# A nanobody against a mycobacterial polyketide cyclase

## The starting design and how it sat

The target was a polyketide cyclase, or possibly one domain of it, from an unclassified Mycobacterium. The binder was a 118-residue nanobody, numbered here sequentially along the chain. Nothing was measured in a lab: structures and outcomes alike were computed.

Target sequence: MPQVQVFADAHRSADSMWRELGGFHSIADWHPMITAASGEGEQPGAVRILETEDGLRWEERLTEYDPAQRIYRYEASLANLPIADFRGEFRIRPGGQHRSTAIWTAQFSVTDGDEKAASDAVRRFFRSGARAIERQYAMRPVAALRRRVRTLQRRL

Starting design: QVQLQESGGGLVQAGGSLRLSCAASGYTSSLAVTGWYRQAPGKEREFVAAIKRLDVLRYADSVKGRFTISRDNAKNTVYLQMNSLKPEDTAVYYCAARLEGKPEPGYWGQGTQVTVSS

Modelled complex:
């Protein structure tokens, strides 16, 4: 059974990250590939419908929502991918007082064709979200250092 | 309640540039996505660009590489820098904002005219 797991490290507390990213329907507010979303509810059985810029349509049903552990789990149907029995998890793991990691995990069956191609499509969707998180919550010294190096070079 | 006010439209020759501004006022903390739509005479309103949470940027294919959306959070203002303008870009440009968790924009500005002459 294919399994896909993607991580995003952030210079933010786990509580702060969960507050911004942990809503089941909030994924459309921040995920780079999502062009349209619909659905309501934050309890098991709630459904979200996601459309992505490459034409995919995800129908996802919330199966577990645990804000105390900063986890939600869901099942999904994916149009135009040979994927069945999809089970997904999103969680925020603390890494210290001002550090956390967002983690996507998916497990699924491939119903037809190339298992690698199917897994790569799921991984690409997760990585797009992970890169947005890492870009936004990168450590501030890195950004400040890059600007300062440019300034010194110009003086020389 | 949220109010959106556009500015910066005008007349420009093809190849020129304009910068649109959208100032938001009122209860803006619930806004998840702010962006721009445009409507040319006789056509449907179409998506142009948006800035989402995490400063995630989206663009219509027709403007990628020419238009840049940005945000100044201190001023509650979103900008659209439009370069290499073409006559096909002529339209009324609307600022639009979407509340968190909603599928469509809930607030719209009154629009600002952009006219690109050949």

All three binding loops of the nanobody met the target's D29, an acidic residue in a helix. In CDR1, A32 rested against it. In CDR2, K52 and R53 lay along target D29 and W30, while L54 reached a largely hydrophobic patch formed by target W30, A132, I133, Q136 and Y137. Binder V56 and R58 touched target P32 and T35, respectively. In CDR3, R98 formed a salt bridge with target D29, the backbone of G101 hydrogen-bonded to it, and E100 lay close by.

Each step was built on and compared with the current lead, the best design up to that point.

## CDR1 and CDR3 around target D29

Step 1 was V33E/G101N, a variant predicted to show stronger binding than the starting design. Binder V33 had only grazed target D29, and E33 found no lasting partner. N101 kept the backbone hydrogen bond to target D29 and added one to the backbone of target S26. That bond is a plausible source of the gain, but the swaps came together, so neither can take the credit. Both were carried forward.

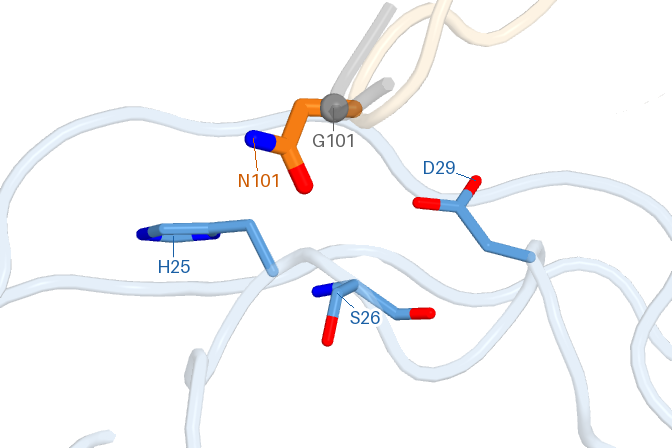
G101N beside target H25, S26 and D29, with the old side chain gray, the new one orange and the target's residues blue. Each close-up shows one of several predicted models, with close polar atoms joined by dashes; a bond that most other predictions lack is treated as absent in the text.

For step 2, A32K, predicted binding deteriorated sharply. Binder A32 had sat against target D29, and with lysine there the complex could not be modelled reliably. A positive charge beside an aspartate looks attractive, but this spot may only have had room for a small side chain. A32 stayed.

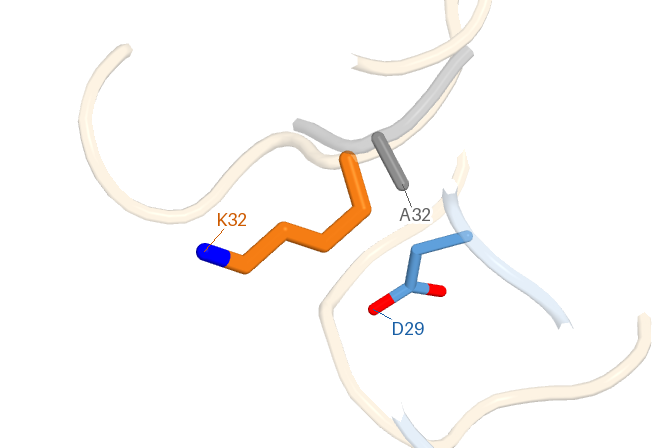
A32K shown with target D29.

## CDR2 along target W30

Step 3, R53L, was expected to bind far less tightly than the current lead. Binder R53 had lain against target D29 and W30, with a backbone-to-backbone hydrogen bond to D29. The variant had no dependable placement on the target. Leucine can make the same backbone bond, so the loss probably reflected arginine's reach or its charge beside an acidic surface. R53 was kept.

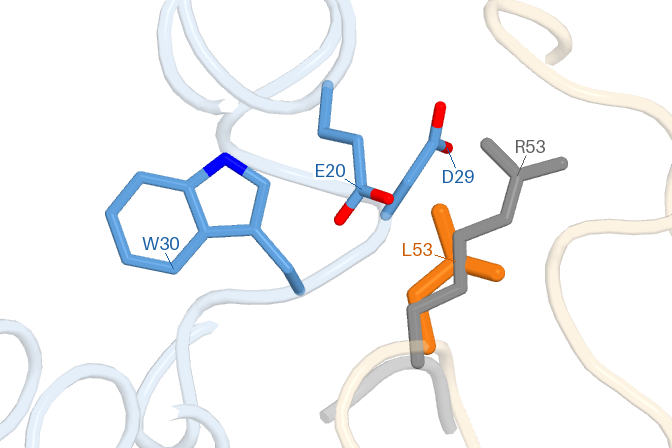
R53L shown with target E20, D29 and W30.

Binding-wise, step 4, L54W, was predicted to be severely impaired. Binder L54 had nestled among target W30, A132, I133, Q136 and Y137, and its backbone hydrogen-bonded to target R135. Tryptophan touched the same patch and reached target L21 too, but the R135 bond disappeared, as did the bond from binder K52 to the backbone of target I34. CDR3 picked up contacts with target G23, H25 and A28. The larger ring may have shifted the binder out of its fit, a cost the added contacts did not repay. L54 stayed.

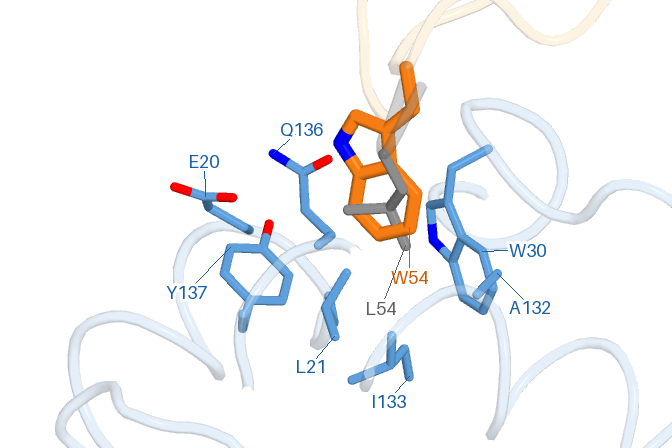
L54W among target E20, L21, W30, A132, I133, Q136 and Y137.

Step 5 was K52I, and the predicted call was greatly reduced binding. Binder K52 had stretched across target D29 and W30 to hydrogen-bond with the backbone of target A28, H31 and I34. A lysine amine suits such a cluster of carbonyl oxygens, whereas isoleucine's side chain has no donor. That may explain why the variant's position on the target was uncertain. The lead was unchanged.

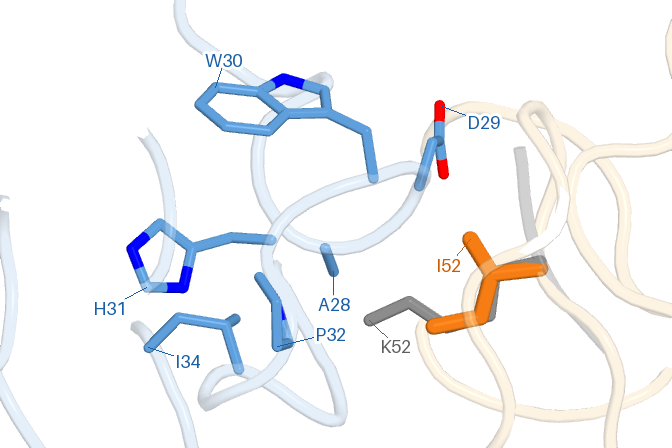
K52I, laid onto the earlier design's pose, with target A28, D29, W30, H31, P32 and I34.

## CDR3 and its neighbors on the acidic face

Step 6, E33V/R98N, bound the target worse in the prediction. The restored binder V33 again just brushed target D29. Binder R98 had made a salt bridge with target D29 and a hydrogen bond to the backbone of target A28, while the shorter, neutral N98 held no consistent contact. Losing those interactions is the likelier cause, although neither swap was tested alone. Both were dropped.

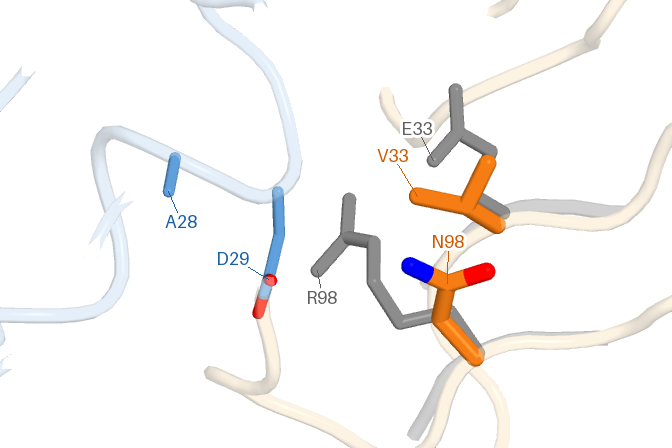
R98N and E33V shown with target A28 and D29.

Step 7, N101A, was predicted to show stronger binding than the lead it came from. Binder A101 gave up asparagine's hydrogen bond to target S26, settled against target H25 and S26, and kept the backbone bond to target D29. The S26 bond was therefore dispensable, and a methyl group may fit this loop more snugly than an amide that must shed water. This variant became the current lead.

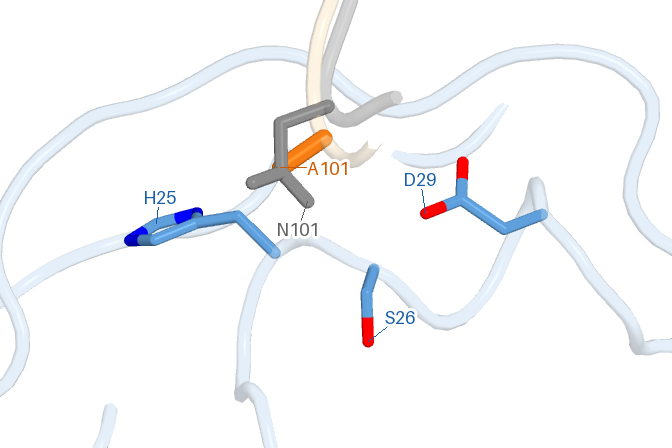
N101A beside target H25, S26 and D29.

For step 8, E100R, predicted binding improved. Binder E100 had made only marginal contact with target D29, a residue of like charge. R100 formed salt bridges with target D29 and E20, lay against E20 and hydrogen-bonded to its backbone. Reversing the charge probably turned repulsion into attraction, outweighing the contact that binder R53 lost with target W30. R100 was carried forward.

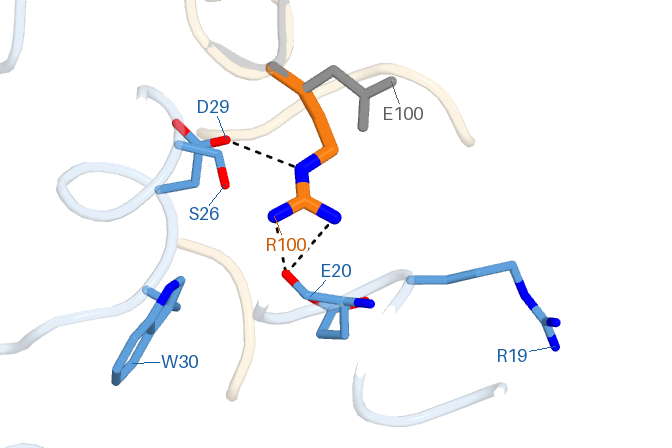
E100R shown with target R19, E20, S26, D29 and W30.

Step 9, K102F, was expected to bind much less tightly than the current lead. Binder K102 had only skimmed target A37, yet the phenylalanine variant yielded no trustworthy complex. The contacts did not explain this, though a change in CDR3's shape or charge is possible. K102 stayed.

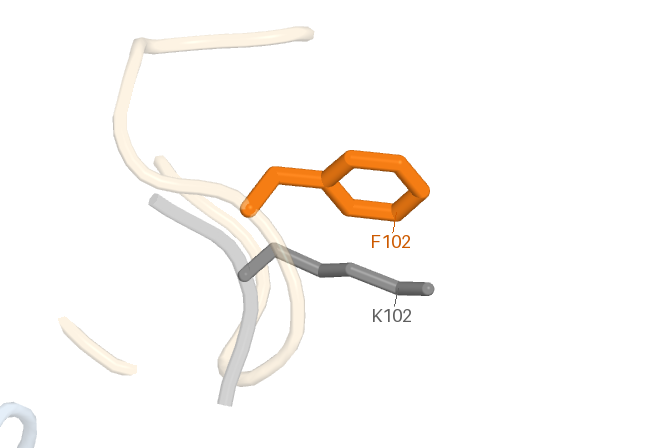
K102F, with no target residue close enough to be drawn.

## CDR2 from the hydrophobic patch to target T35

Binding-wise, step 10, L54D, was badly impaired in the model. Leucine's contacts with the patch around target W30, I133 and Y137 gave way to an unresolved binding mode. Burying a carboxylate among nonpolar groups is costly, and aspartate would cover less of them. Together with L54W, this suggested a site that wanted a hydrophobic side chain of moderate size. L54 was kept.

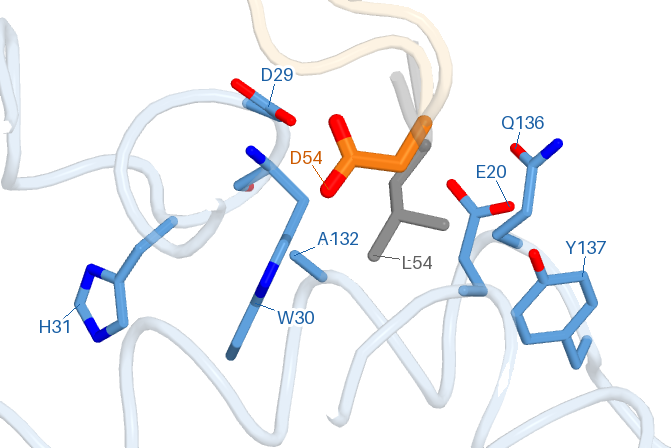
L54D, laid onto the earlier design's pose, with target E20, D29, W30, H31, A132, Q136 and Y137.

Step 11 was K52N, and the predicted call was much weaker binding, with no reliable docking. Asparagine can donate hydrogen bonds, but it is neutral and probably too short to reach the backbone of target A28, H31 and I34 as binder K52 did. The swap was discarded.

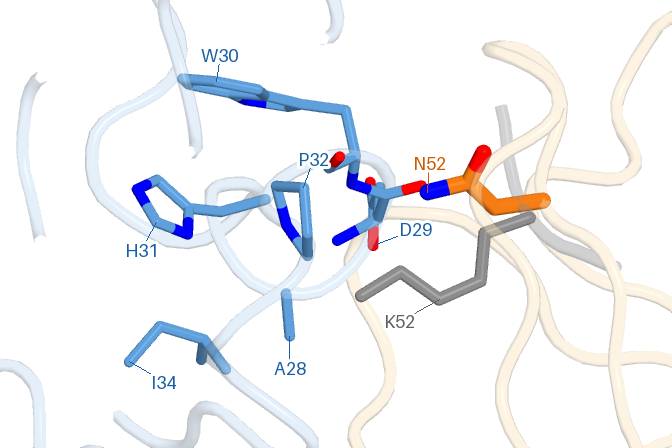
K52N, laid onto the earlier design's pose, with target A28, D29, W30, H31, P32 and I34.

Step 12, K52R, was predicted to bind the target worse. Binder R52 still lay across target D29 and W30 and bonded to the backbone of target H31 and I34, but missed A28. Binder V56 gained contact with target W30, while R53 no longer leaned on target D29, nor A101 on target S26. Length and positive charge apparently preserved the binding mode, but the broad guanidinium group seemed to fit less well than lysine's compact amine. K52 stayed.

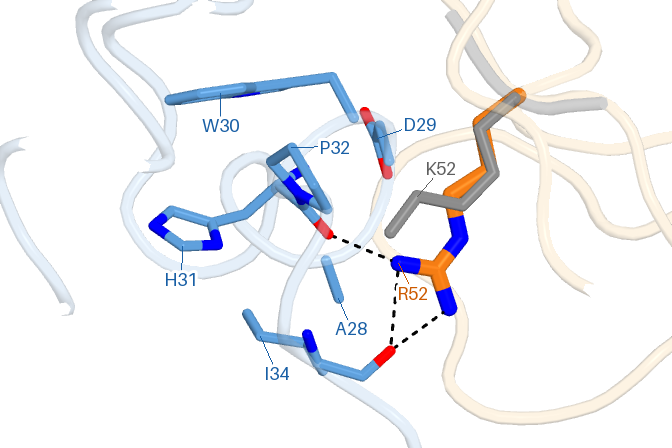
K52R shown with target A28, D29, W30, H31, P32 and I34.

Step 13, R58N, was predicted to show far weaker binding than the current lead. Binder R58 had rested on target T35 in a strand, whereas N58 only brushed target P32. Contacts also vanished between binder L54 and target A132, binder R100 and target E20, and binder A101 and target H25. The long side chain may have propped the nanobody at an angle that suited the rest of the interface. R58 was retained.

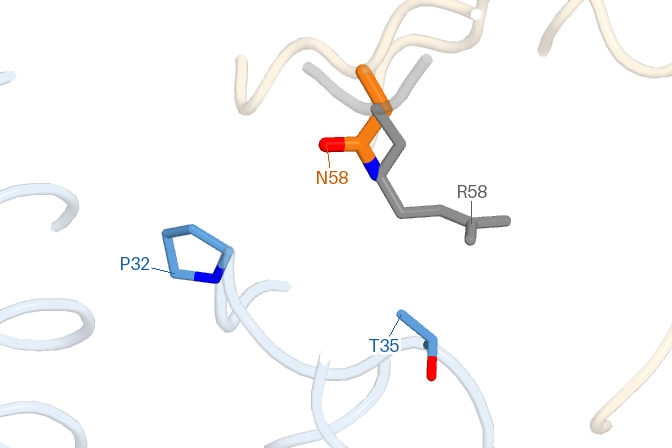
R58N beside target P32 and T35.

For step 14, K52Y, predicted binding deteriorated steeply, and no credible complex emerged. Tyrosine offers a hydroxyl, but its rigid, neutral ring probably could not reproduce the bonds from binder K52 to the backbone of target A28, H31 and I34. The lead did not change.

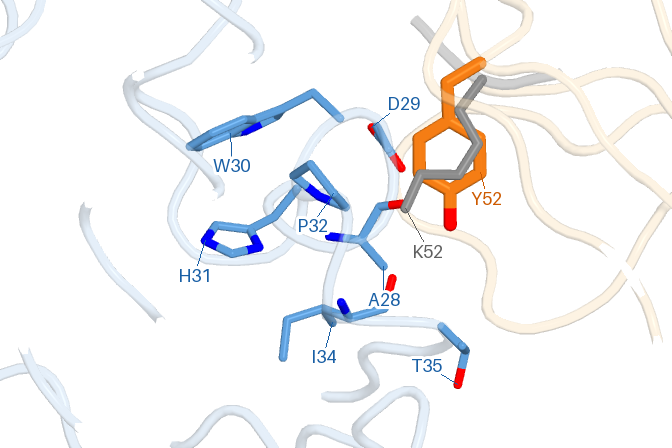
K52Y, laid onto the earlier design's pose, with target A28, D29, W30, H31, P32, I34 and T35.

## CDR3 between target E20 and D29

Step 15, R100G, was expected to bind far less tightly than the current lead. Binder G100 hardly met target D29, and both the salt bridges and the hold on target E20 were gone. Binder R98 lost its bond to target A28, and A101 left target H25 and S26, although R53 regained target W30. The arginine seemed to have anchored the surrounding loop as well, so it stayed.

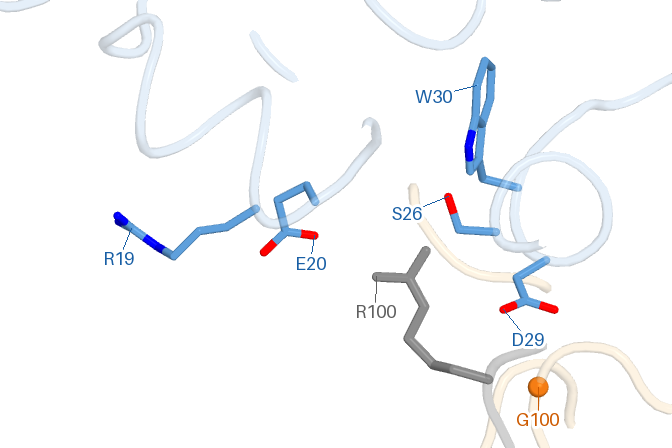
R100G shown with target R19, E20, S26, D29 and W30.

Binding-wise, step 16, R100L, was predicted to be heavily impaired. Binder L100 lay against target D29 but made no salt bridge and no contact with target E20. Again binder A101 left target H25 and S26, while R53 returned to target W30. Bulk was apparently no substitute for a long, positive side chain spanning the acidic residues. The swap was dropped.

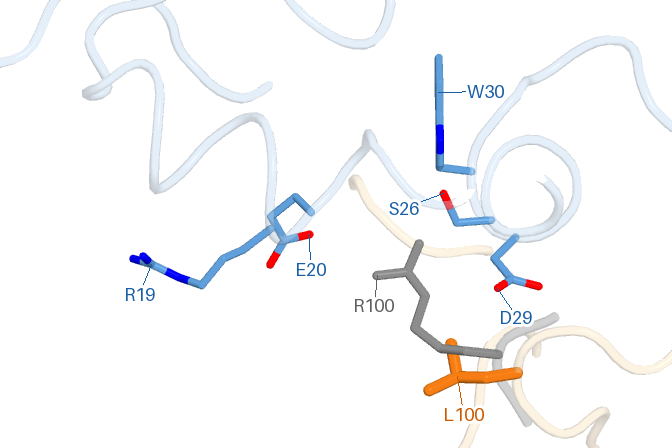
R100L shown with target R19, E20, S26, D29 and W30.

## The whole interface

The best design overall came from step 8 and differed from the start by V33E/E100R/G101A. It was predicted to bind far better than the starting design, with a confidently modelled interface. In that model, binder R53 also formed a salt bridge with target E20, and binder P103 touched target S38.

Final design: QVQLQESGGGLVQAGGSLRLSCAASGYTSSLAETGWYRQAPGKEREFVAAIKRLDVLRYADSVKGRFTISRDNAKNTVYLQMNSLKPEDTAVYYCAARLRAKPEPGYWGQGTQVTVSS

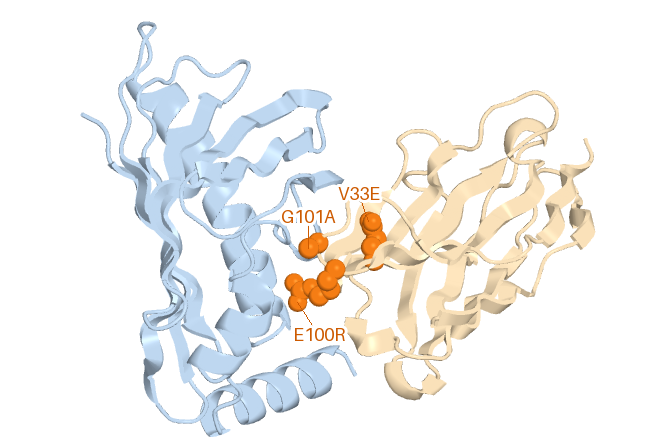
The whole final complex, with the target pale blue, the binder pale orange and the side chains that differ from the start as orange spheres.

## What this target wants from a binder

The predictions favored long, positive side chains facing target E20 and D29: arginine at binder positions 53 and 100, and probably at 98, which was only changed as part of a pair. At binder position 52 they favored lysine specifically, its amine meeting the backbone of target A28, H31 and I34. Isoleucine, asparagine and tyrosine fared far worse there, and even arginine fell short.

The patch around target W30, I133 and Y137 favored leucine at binder position 54 over a large ring or an acid. Alanine suited binder position 32, against target D29, and position 101, against target H25 and S26. Binder R58 and K102 were worth keeping despite their sparse contacts, while the contribution of E33 remained unresolved.

The predictions argued against an acidic or uncharged residue at binder position 100, against shortening the long basic side chains, and against putting lysine at position 32 merely because target D29 was near. Positive charge appeared to help where it had both the room and the reach to meet its partner.